# Side-Chain Replacements in a Nanobody Against a YdhR Family Protein

The target is a YdhR family protein from *Brenneria*.

Target sequence: MAYLLQVTYRPSARQLGSTRAETFQLAQKINKIDGLIAKIWMSDPQAGLRGGTYLFDDRAHAEAWRDEVMRARTEEGATDMQAHIFEVLDDFTALTWNTPRSWVK

Starting nanobody, the first template: QVQLVESGGGLVQSGDSLRLSCTASGRTVGLNFMGWYRQAPGKRRELVADILRSGRAYYADSVKGRFTISRDNTKDTVYLQMNSLKPEDTAVYYCNAASIELFIIYWGKGTQVTVSS

In silico complex, binder last:
């Protein structure tokens, strides 16, 4: 049974100013966390929103990462952070799963 | 702003042990990852070990079983215990910390570790 952690937020000035190299290093660190199957990195600049949708192999791993991400925040950090954990409905998800062509190149 | 200061590097013989430490100072709230990277001459900087505030640690395959990372969150300090050192462990070791909240990576200035055969 897979679990999904959805995080959304209004990005801080520091996050908007992050370099591509810093973002890749963070992604490499995140790619090693326990139970992570995938992370979808999300941005809507017009709405002023960013986020990440994480697929985990079990609920405990999703909860541990939620707690890490939602740990004590600074005034310099993102605002309006929301985090929700969902059970993945495996059968329906498998039937509707298609990989974007640009990801296989 | 966070500053990372390493200590504990040096020259040792093959089979010896060393312990590195790195202390973060400044606005250290939200340092999710603390860890160590190394760079040998002519090679890319590579991950050695990383550790979350929870204590969950991650290691490069080349150091598993020989190196142990730990952190003291009350002192914002990360440690790398390096046992059974080999000449191929010779490198500059860099302390590294990351804040997910701020999307920022911090680097120390590095400390030299040299392992003679």
């Amino acid at each position: 049974m897979a679990y999904l952690l959805q995080v959304t937020y209004r990005p801080s000035a520091r996050q908007l100013g992050s370099t591509r190299a810093e973002t890749f290093q963070l992604a490499q660190k995140i790619n090693k966390i326990d139970g992570l199957i995938a992370k979808i990195w999300m941005s809507d600049p017009q709405a002023g929103l960013r986020g990440g949708t994480y697929l985990f192999d079990d609920r405990a791993h999703a909860e541990a990462w939620r707690d890490e991400v939602m740990r004590a925040r600074t005034e310099e950090g993102a605002t309006d952070m929301q985090a929700h954990i969902f059970e993945v409905l495996d059968d329906f998800t498998a039937l509707t799963w298609n990989t974007p062509r640009s990801w296989v190149k | 702003q966070v500053q990372l200061v390493e200590s504990g590097g040096g020259l040792v013989q093959s089979g010896d042990s060393l312990r590195l430490s790195c202390t973060a100072s400044g606005r250290t709230v939200g340092l999710n990852f603390m860890g160590w990277y190394r760079q040998a001459p002519g090679k890319r900087r590579e991950l050695v070990a990383d550790i979350l505030r929870s204590g969950r640690a991650y290691y490069a395959d080349s150091v598993k079983g020989r190196f142990t990372i730990s952190r003291d969150n009350t002192k914002d300090t990360v440690y790398l215990q390096m046992n059974s050192l080999k000449p191929e462990d010779t490198a500059v070791y860099y302390c590294n910390a990351a804040s997910i909240e701020l999307f920022i990576i911090y680097w120390g200035k590095g400390t030299q570790v040299t392992v003679s055969s």

Every structure and every effect on binding described here was computed; none has been measured in the laboratory.

## R56→Y + L102→T

The first candidate changed two loops of the binder. In CDR2, R56 packed on the target's D34 and formed a salt bridge with it. In CDR3, L102 packed on the target's R14 and E76.

The R56→Y + L102→T change was predicted to help binding, and both replacements entered the template. Y56 gave up the salt bridge, but its side chain hydrogen-bonded to the backbone of K32 and packed on I33 and D34. T102 kept only the contact with R14. Tyrosine probably suited this mixed surface because it offers both an aromatic ring and a polar group, though the pair was not separated.

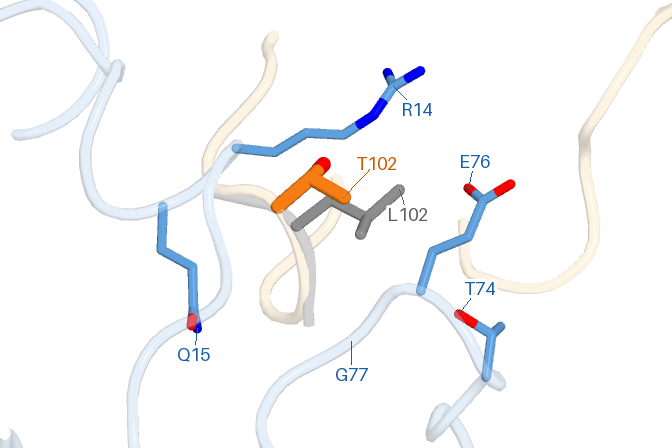
L102→T in CDR3, with the old side chain in gray, the new one in orange and target residues including R14, T74 and E76 in blue. In every panel, a dashed line is a polar contact in that particular model; the text counts only contacts that most of the models share.

## F33→L + F103→V + I105→M

Three nonpolar residues were exchanged for other nonpolar ones. F33, in CDR1, packed on the target's L26, K29, I30, I33 and W65. In CDR3, F103 touched Q15, S18, L26 and W41, while I105 touched E22 and Q25.

After F33→L + F103→V + I105→M, the predicted affinity for the target was much lower, and the template stood. The model could not place this candidate reliably, so there were no new contacts to interpret. The loss of two aromatic rings is a plausible cause, but the three effects cannot be told apart.

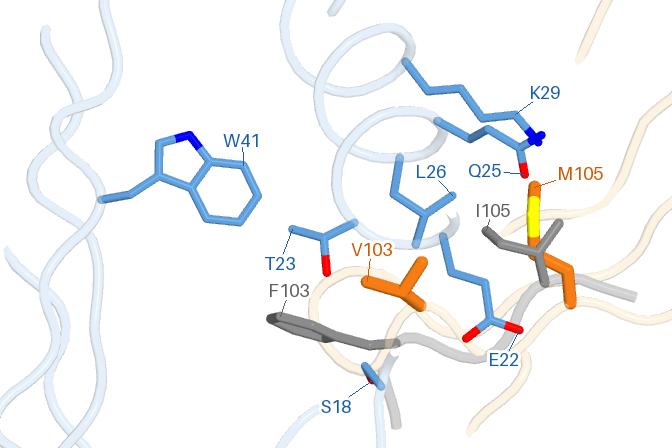
F103→V and I105→M in CDR3, near the target's E22, Q25, L26 and W41.

## Y56→S + I100→G

This candidate shortened one side chain in CDR2 and removed one in CDR3. Y56 held the contacts gained in the first trial; I100 packed on the target's W65.

Bearing the Y56→S + I100→G substitutions, the binder was predicted to bind the target much less strongly, so neither was kept. S56 hydrogen-bonded to D34, G100 made only marginal contact, and the whole binder shifted. L52 lost W65, and Y58 lost its bond to the backbone of K29. The likely reason is the loss of nonpolar surface, with the share of each replacement unknown.

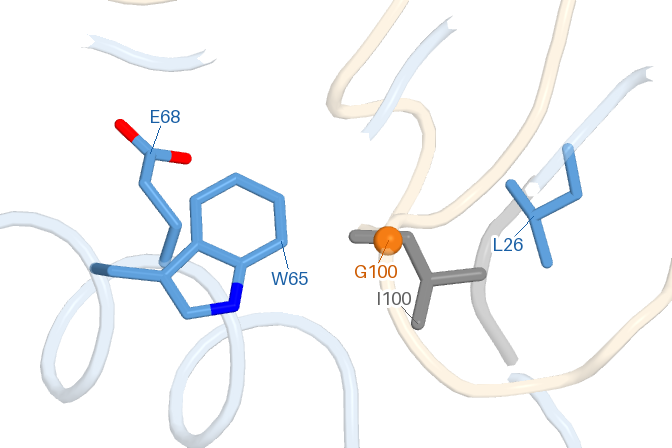
I100→G in CDR3, beside the target's L26, W65 and E68.

## F33→K

Here F33 was changed alone. Its ring packed among the target's L26, K29, I30, I33 and W65.

The F33→K change was predicted to hurt binding badly, and F33 was retained. No trustworthy placement emerged for K33. A positive charge probably fits poorly among nonpolar residues and close to K29, which is also positive.

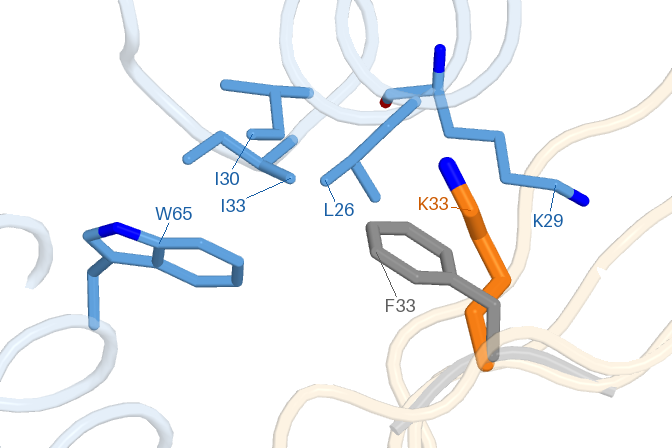
F33→K in CDR1, with the candidate laid onto the earlier design's pose, near the target's L26, K29, I30, I33 and W65.

## Y58→W + S99→M + I105→R

Y58, in CDR2, packed on the target's K32 and hydrogen-bonded through its side chain to the backbone of K29. S99, in CDR3, came only marginally close to L26, and I105 packed on E22 and Q25.

After Y58→W + S99→M + I105→R, the predicted affinity for the target was far lower, and all three were dropped. The binding pose was again unreliable, so the contacts explain nothing directly. Added bulk at positions 58 and 99 may have been hard to accommodate, but no single replacement can be blamed.

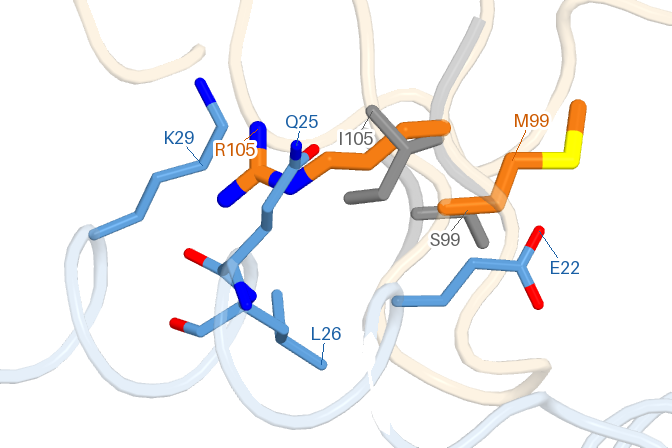
S99→M and I105→R in CDR3, with the candidate laid onto the earlier design's pose, near the target's E22, Q25, L26 and K29.

## F33→M

Position 33 was tested alone again, this time with a flexible nonpolar side chain in place of the ring that packed on L26, K29, I30, I33 and W65.

Bearing the F33→M substitution, the binder was predicted to bind the target much less strongly, so phenylalanine stayed. M33 touched only K29, and the binder moved: N32 lost its hydrogen bond to E68, Y37 its bond to K29, and L52 its contact with W65. As methionine is also nonpolar, the site seems to need the aromatic ring itself.

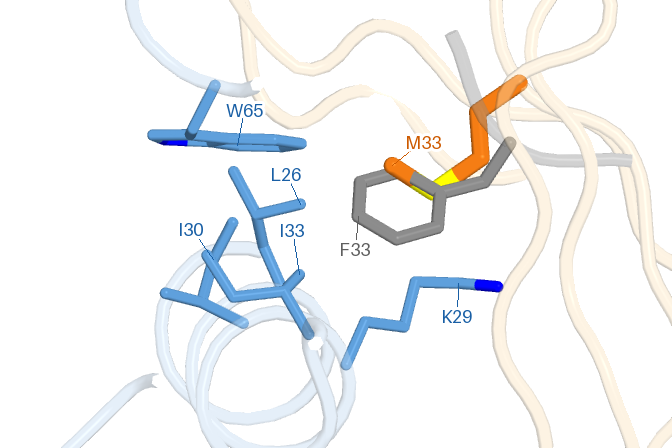
F33→M in CDR1, among the target's L26, K29, I30, I33 and W65.

## F33→A + E101→A

Both side chains were cut back to a methyl group. F33 held its usual nonpolar contacts. E101, in CDR3, packed on the target's R73, T74 and G77; its side chain hydrogen-bonded to T74 and to the backbones of T74 and G77, and its own backbone to Q15.

The F33→A + E101→A change was predicted to hurt binding severely, and the template was unchanged. A33 reached only K29. The binder shifted, placing A101 against W65, E68 and V69. Loss of the ring at position 33 is a likely contributor, although this pair alone cannot prove it.

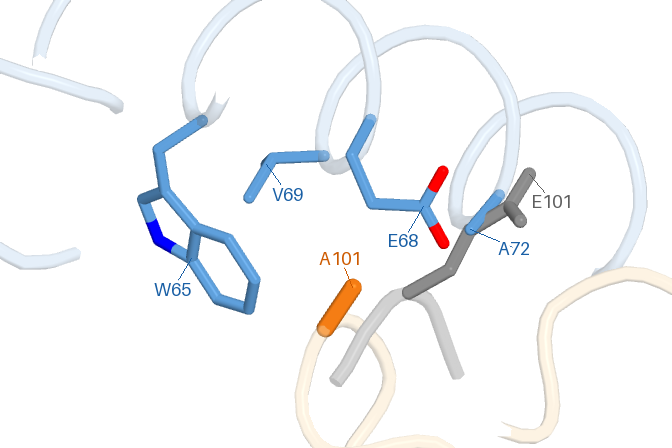
E101→A in CDR3, with the old binder laid onto the new pose, near the target's W65, E68, V69 and A72.

## E101→A

The second half of that pair was then tried alone, removing the acidic side chain that bonded to T74 and G77.

After E101→A, the predicted affinity for the target was about the same, and the template kept E101. A101 packed on A72, R73 and E76, and its backbone hydrogen-bonded to R73. These contacts may have offset the lost bonds. The result also suggests that the previous candidate's loss depended on F33→A.

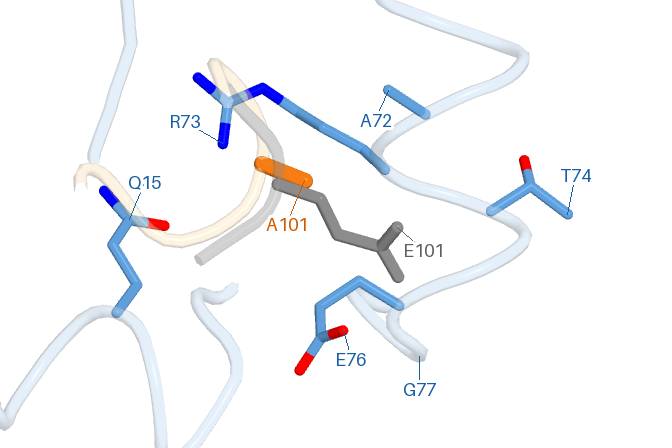
E101→A in CDR3, near the target's Q15, A72, R73, T74, E76 and G77.

## N96→S

N96, at the start of CDR3, hydrogen-bonded to the target's K29. Serine is also polar, but shorter.

Bearing the N96→S substitution, the binder was predicted to bind the target with nearly unchanged strength, and N96 remained in the template. S96 hardly reached K29. The bond was perhaps dispensable because D50 and Y37 of the binder still engaged the same lysine.

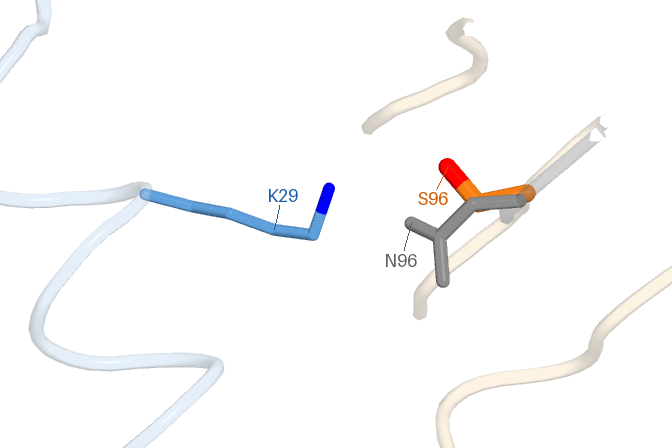
N96→S in CDR3, beside the target's K29.

## S99→I + E101→Y

Two CDR3 side chains were enlarged. S99 made only slight contact with the target's L26, while E101 held its bonds to T74 and G77.

The S99→I + E101→Y change was predicted to hurt binding strongly, and neither replacement was adopted. The model gave no dependable arrangement. Excess bulk is a reasonable suspicion, but the contacts cannot confirm it or divide the blame.

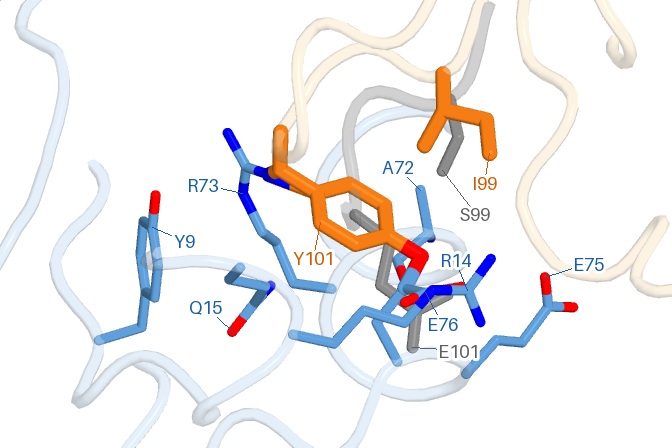
S99→I and E101→Y in CDR3, near the target's Y9, R14, Q15, R73 and E76.

## R53→I + I105→P

R53, in CDR2, lay close to the target's R71, a residue of like charge. I105 packed on E22 and Q25.

After R53→I + I105→P, the predicted affinity for the target was much lower, and the template was left alone. The interface could not be modelled with confidence. Proline restricts the backbone and may have disturbed CDR3, though the contribution of R53→I is unknown.

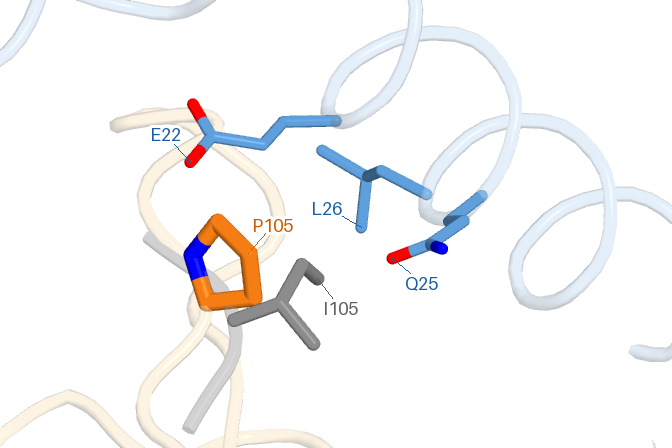
I105→P in CDR3, near the target's E22, Q25 and L26.

## F33→I + Y58→Q + E101→A

This candidate joined E101→A to two further replacements. F33 packed on its nonpolar cluster, and Y58 on K32, with a bond to the backbone of K29.

Bearing the F33→I + Y58→Q + E101→A substitutions, the binder was predicted to bind the target far less strongly, and none was carried forward. I33 and Q58 kept only K29 and K32, respectively, while A101 made the same contacts as when tested alone. Since E101→A alone had been neutral, the loss probably involved the missing aromatic rings at 33, 58 or both.

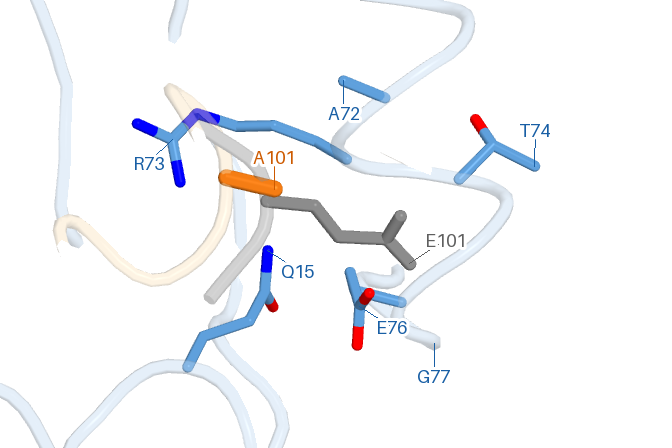
E101→A in CDR3, near the target's Q15, A72, R73, T74, E76 and G77.

## I104→H

I104, in CDR3, packed on the target's R14. The replacement put a polar aromatic ring in place of a nonpolar chain.

The I104→H change was predicted to help binding, and H104 joined the template. Its side chain hydrogen-bonded to E22 and to the backbone of R14, and packed on R14, S18 and E22. Nearby, the backbone of I105 bonded to E22, and Y106 bonded to R14. Histidine probably suited this polar patch better than isoleucine, which cannot form side-chain hydrogen bonds.

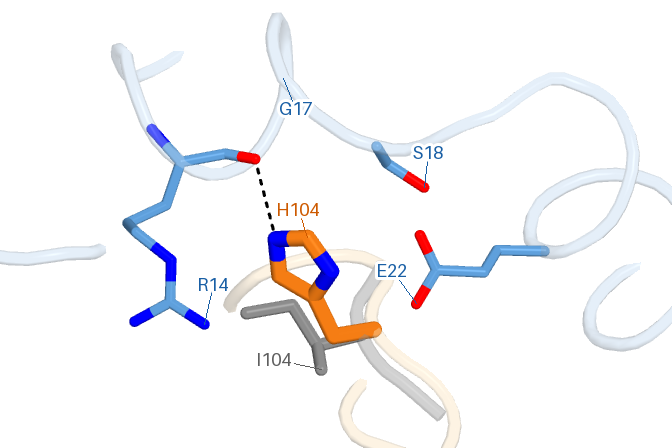
I104→H in CDR3, near the target's R14, G17, S18 and E22.

## Y56→K + Y58→L

Both CDR2 tyrosines were replaced. Y56 bonded to the backbone of K32 and packed on I33 and D34; Y58 bonded to the backbone of K29 and packed on K32.

After Y56→K + Y58→L, the predicted affinity for the target was lower, and both tyrosines stayed. K56 formed a salt bridge with D34, and L58 still packed on K32, but both bonds to the target's backbone were gone. The new charge pair apparently did not compensate for them.

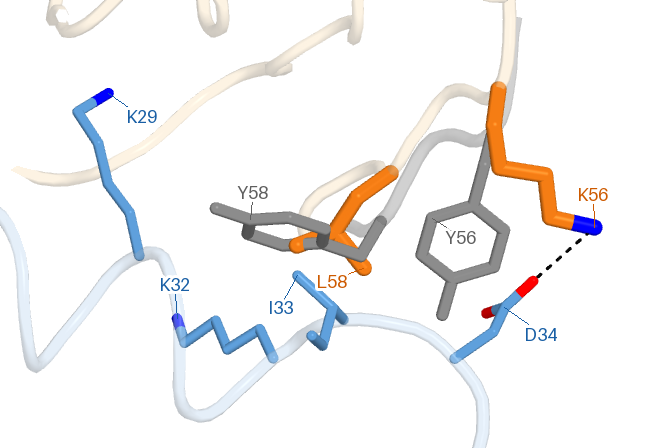
Y56→K and Y58→L in CDR2, near the target's K29, K32, I33 and D34.

## V29→L + R53→Y + E101→A

V29, in CDR1, packed on the target's T74. R53 lay near the like-charged R71, and E101 bonded to T74.

Bearing the V29→L + R53→Y + E101→A substitutions, the binder was predicted to bind the target more strongly, and all three entered the template. L29 packed on E75, and A101 on A72, R73 and E76. Y53 packed on R71 and hydrogen-bonded to it, while its backbone bonded to E68. Replacing a repelling charge with a polar aromatic ring may have helped, but the three were not tested separately here.

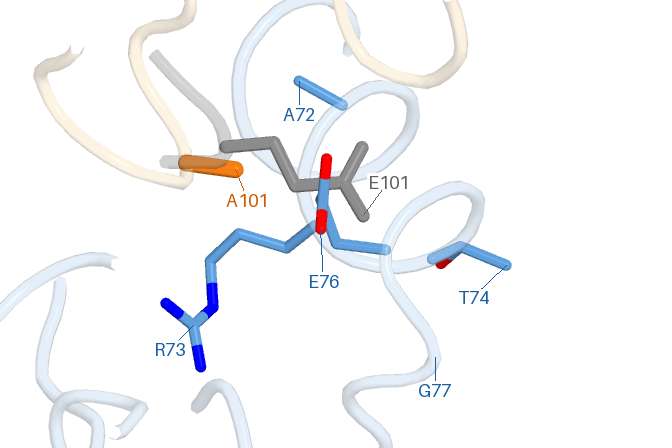
E101→A in CDR3, near the target's A72, R73, T74, E76 and G77.

## Y53→R + T102→L + I105→L

Two positions returned to their starting residues, and a third changed shape. Y53 engaged R71 and E68, T102 packed on R14 and E76, and I105 packed on E22, Q25 and L26.

The Y53→R + T102→L + I105→L change was predicted to hurt binding greatly, and the template held. R53 barely met E68 and lost R71, L102 gained Q15, and L105 lost L26. Renewed repulsion between R53 and R71 is one likely factor, but the effects remain entangled.

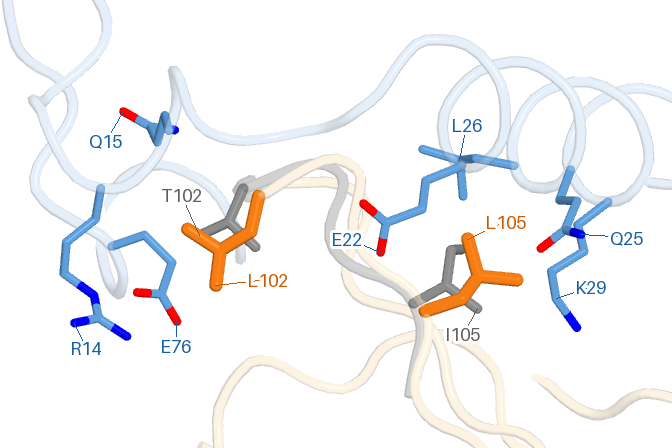
T102→L and I105→L in CDR3, near the target's R14, Q15, E22, Q25, L26 and E76.

## A101→L

The small A101 packed on A72, R73 and E76. Leucine extended it with a larger nonpolar chain.

After A101→L, the predicted affinity for the target was lower, and A101 was kept. L101 touched A72 and M81 but lost R73 and E76, while Y53 lost its bond to R71. The larger side chain probably fitted less well in this tight, partly charged setting.

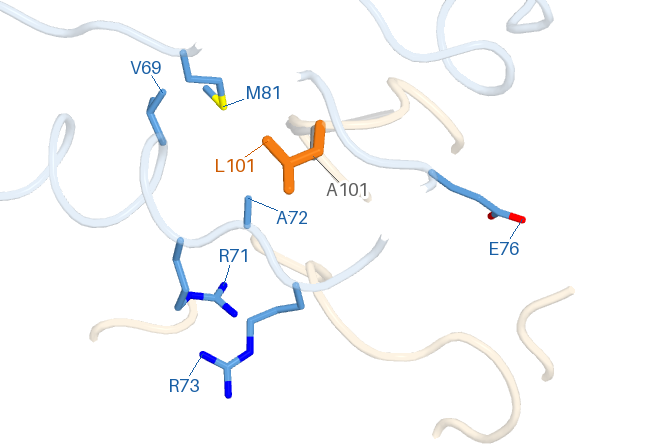
A101→L in CDR3, near the target's A72, R73, E76 and M81.

## The Final Design

The best design carried V29→L, R53→Y, R56→Y, E101→A, L102→T and I104→H. It was predicted to bind far more strongly than the starting nanobody.

Final nanobody: QVQLVESGGGLVQSGDSLRLSCTASGRTLGLNFMGWYRQAPGKRRELVADILYSGYAYYADSVKGRFTISRDNTKDTVYLQMNSLKPEDTAVYYCNAASIATFHIYWGKGTQVTVSS

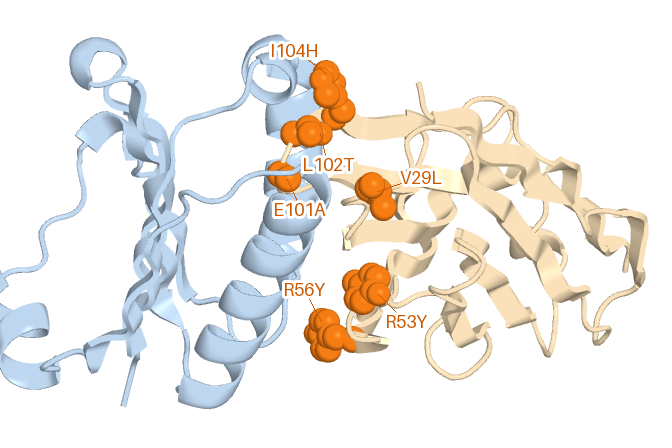
The whole final complex, with the target in pale blue, the binder in pale orange and the side chains that differ from the start shown as orange spheres.

## What This Target Wants from a Binder

The predictions favor phenylalanine at position 33 above all. It sits among the target's L26, K29, I33 and W65; lysine and methionine each failed there alone, and leucine, alanine and isoleucine failed in combinations.

In CDR2, they favor tyrosine at 53, 56 and 58, where a ring with a polar group can meet the target's R71, K32 and K29. This evidence comes only from combined edits. Arginine at 53 faces the like-charged R71, and a salt bridge from 56 to D34 was no substitute for the tyrosines.

In CDR3, histidine at 104 suits the polar patch around R14 and E22. Position 101 favors a small residue: alanine matched glutamate when tested alone, whereas leucine was worse. Nonpolar side chains at 100, 103 and 105 appear worth keeping, as does the small serine at 99, though their replacements were never isolated. Threonine at 102 is similarly tentative. N96 tolerated serine.

What to avoid, then, is losing the ring at 33, placing positive charge beside K29 or R71, and adding bulk at 101.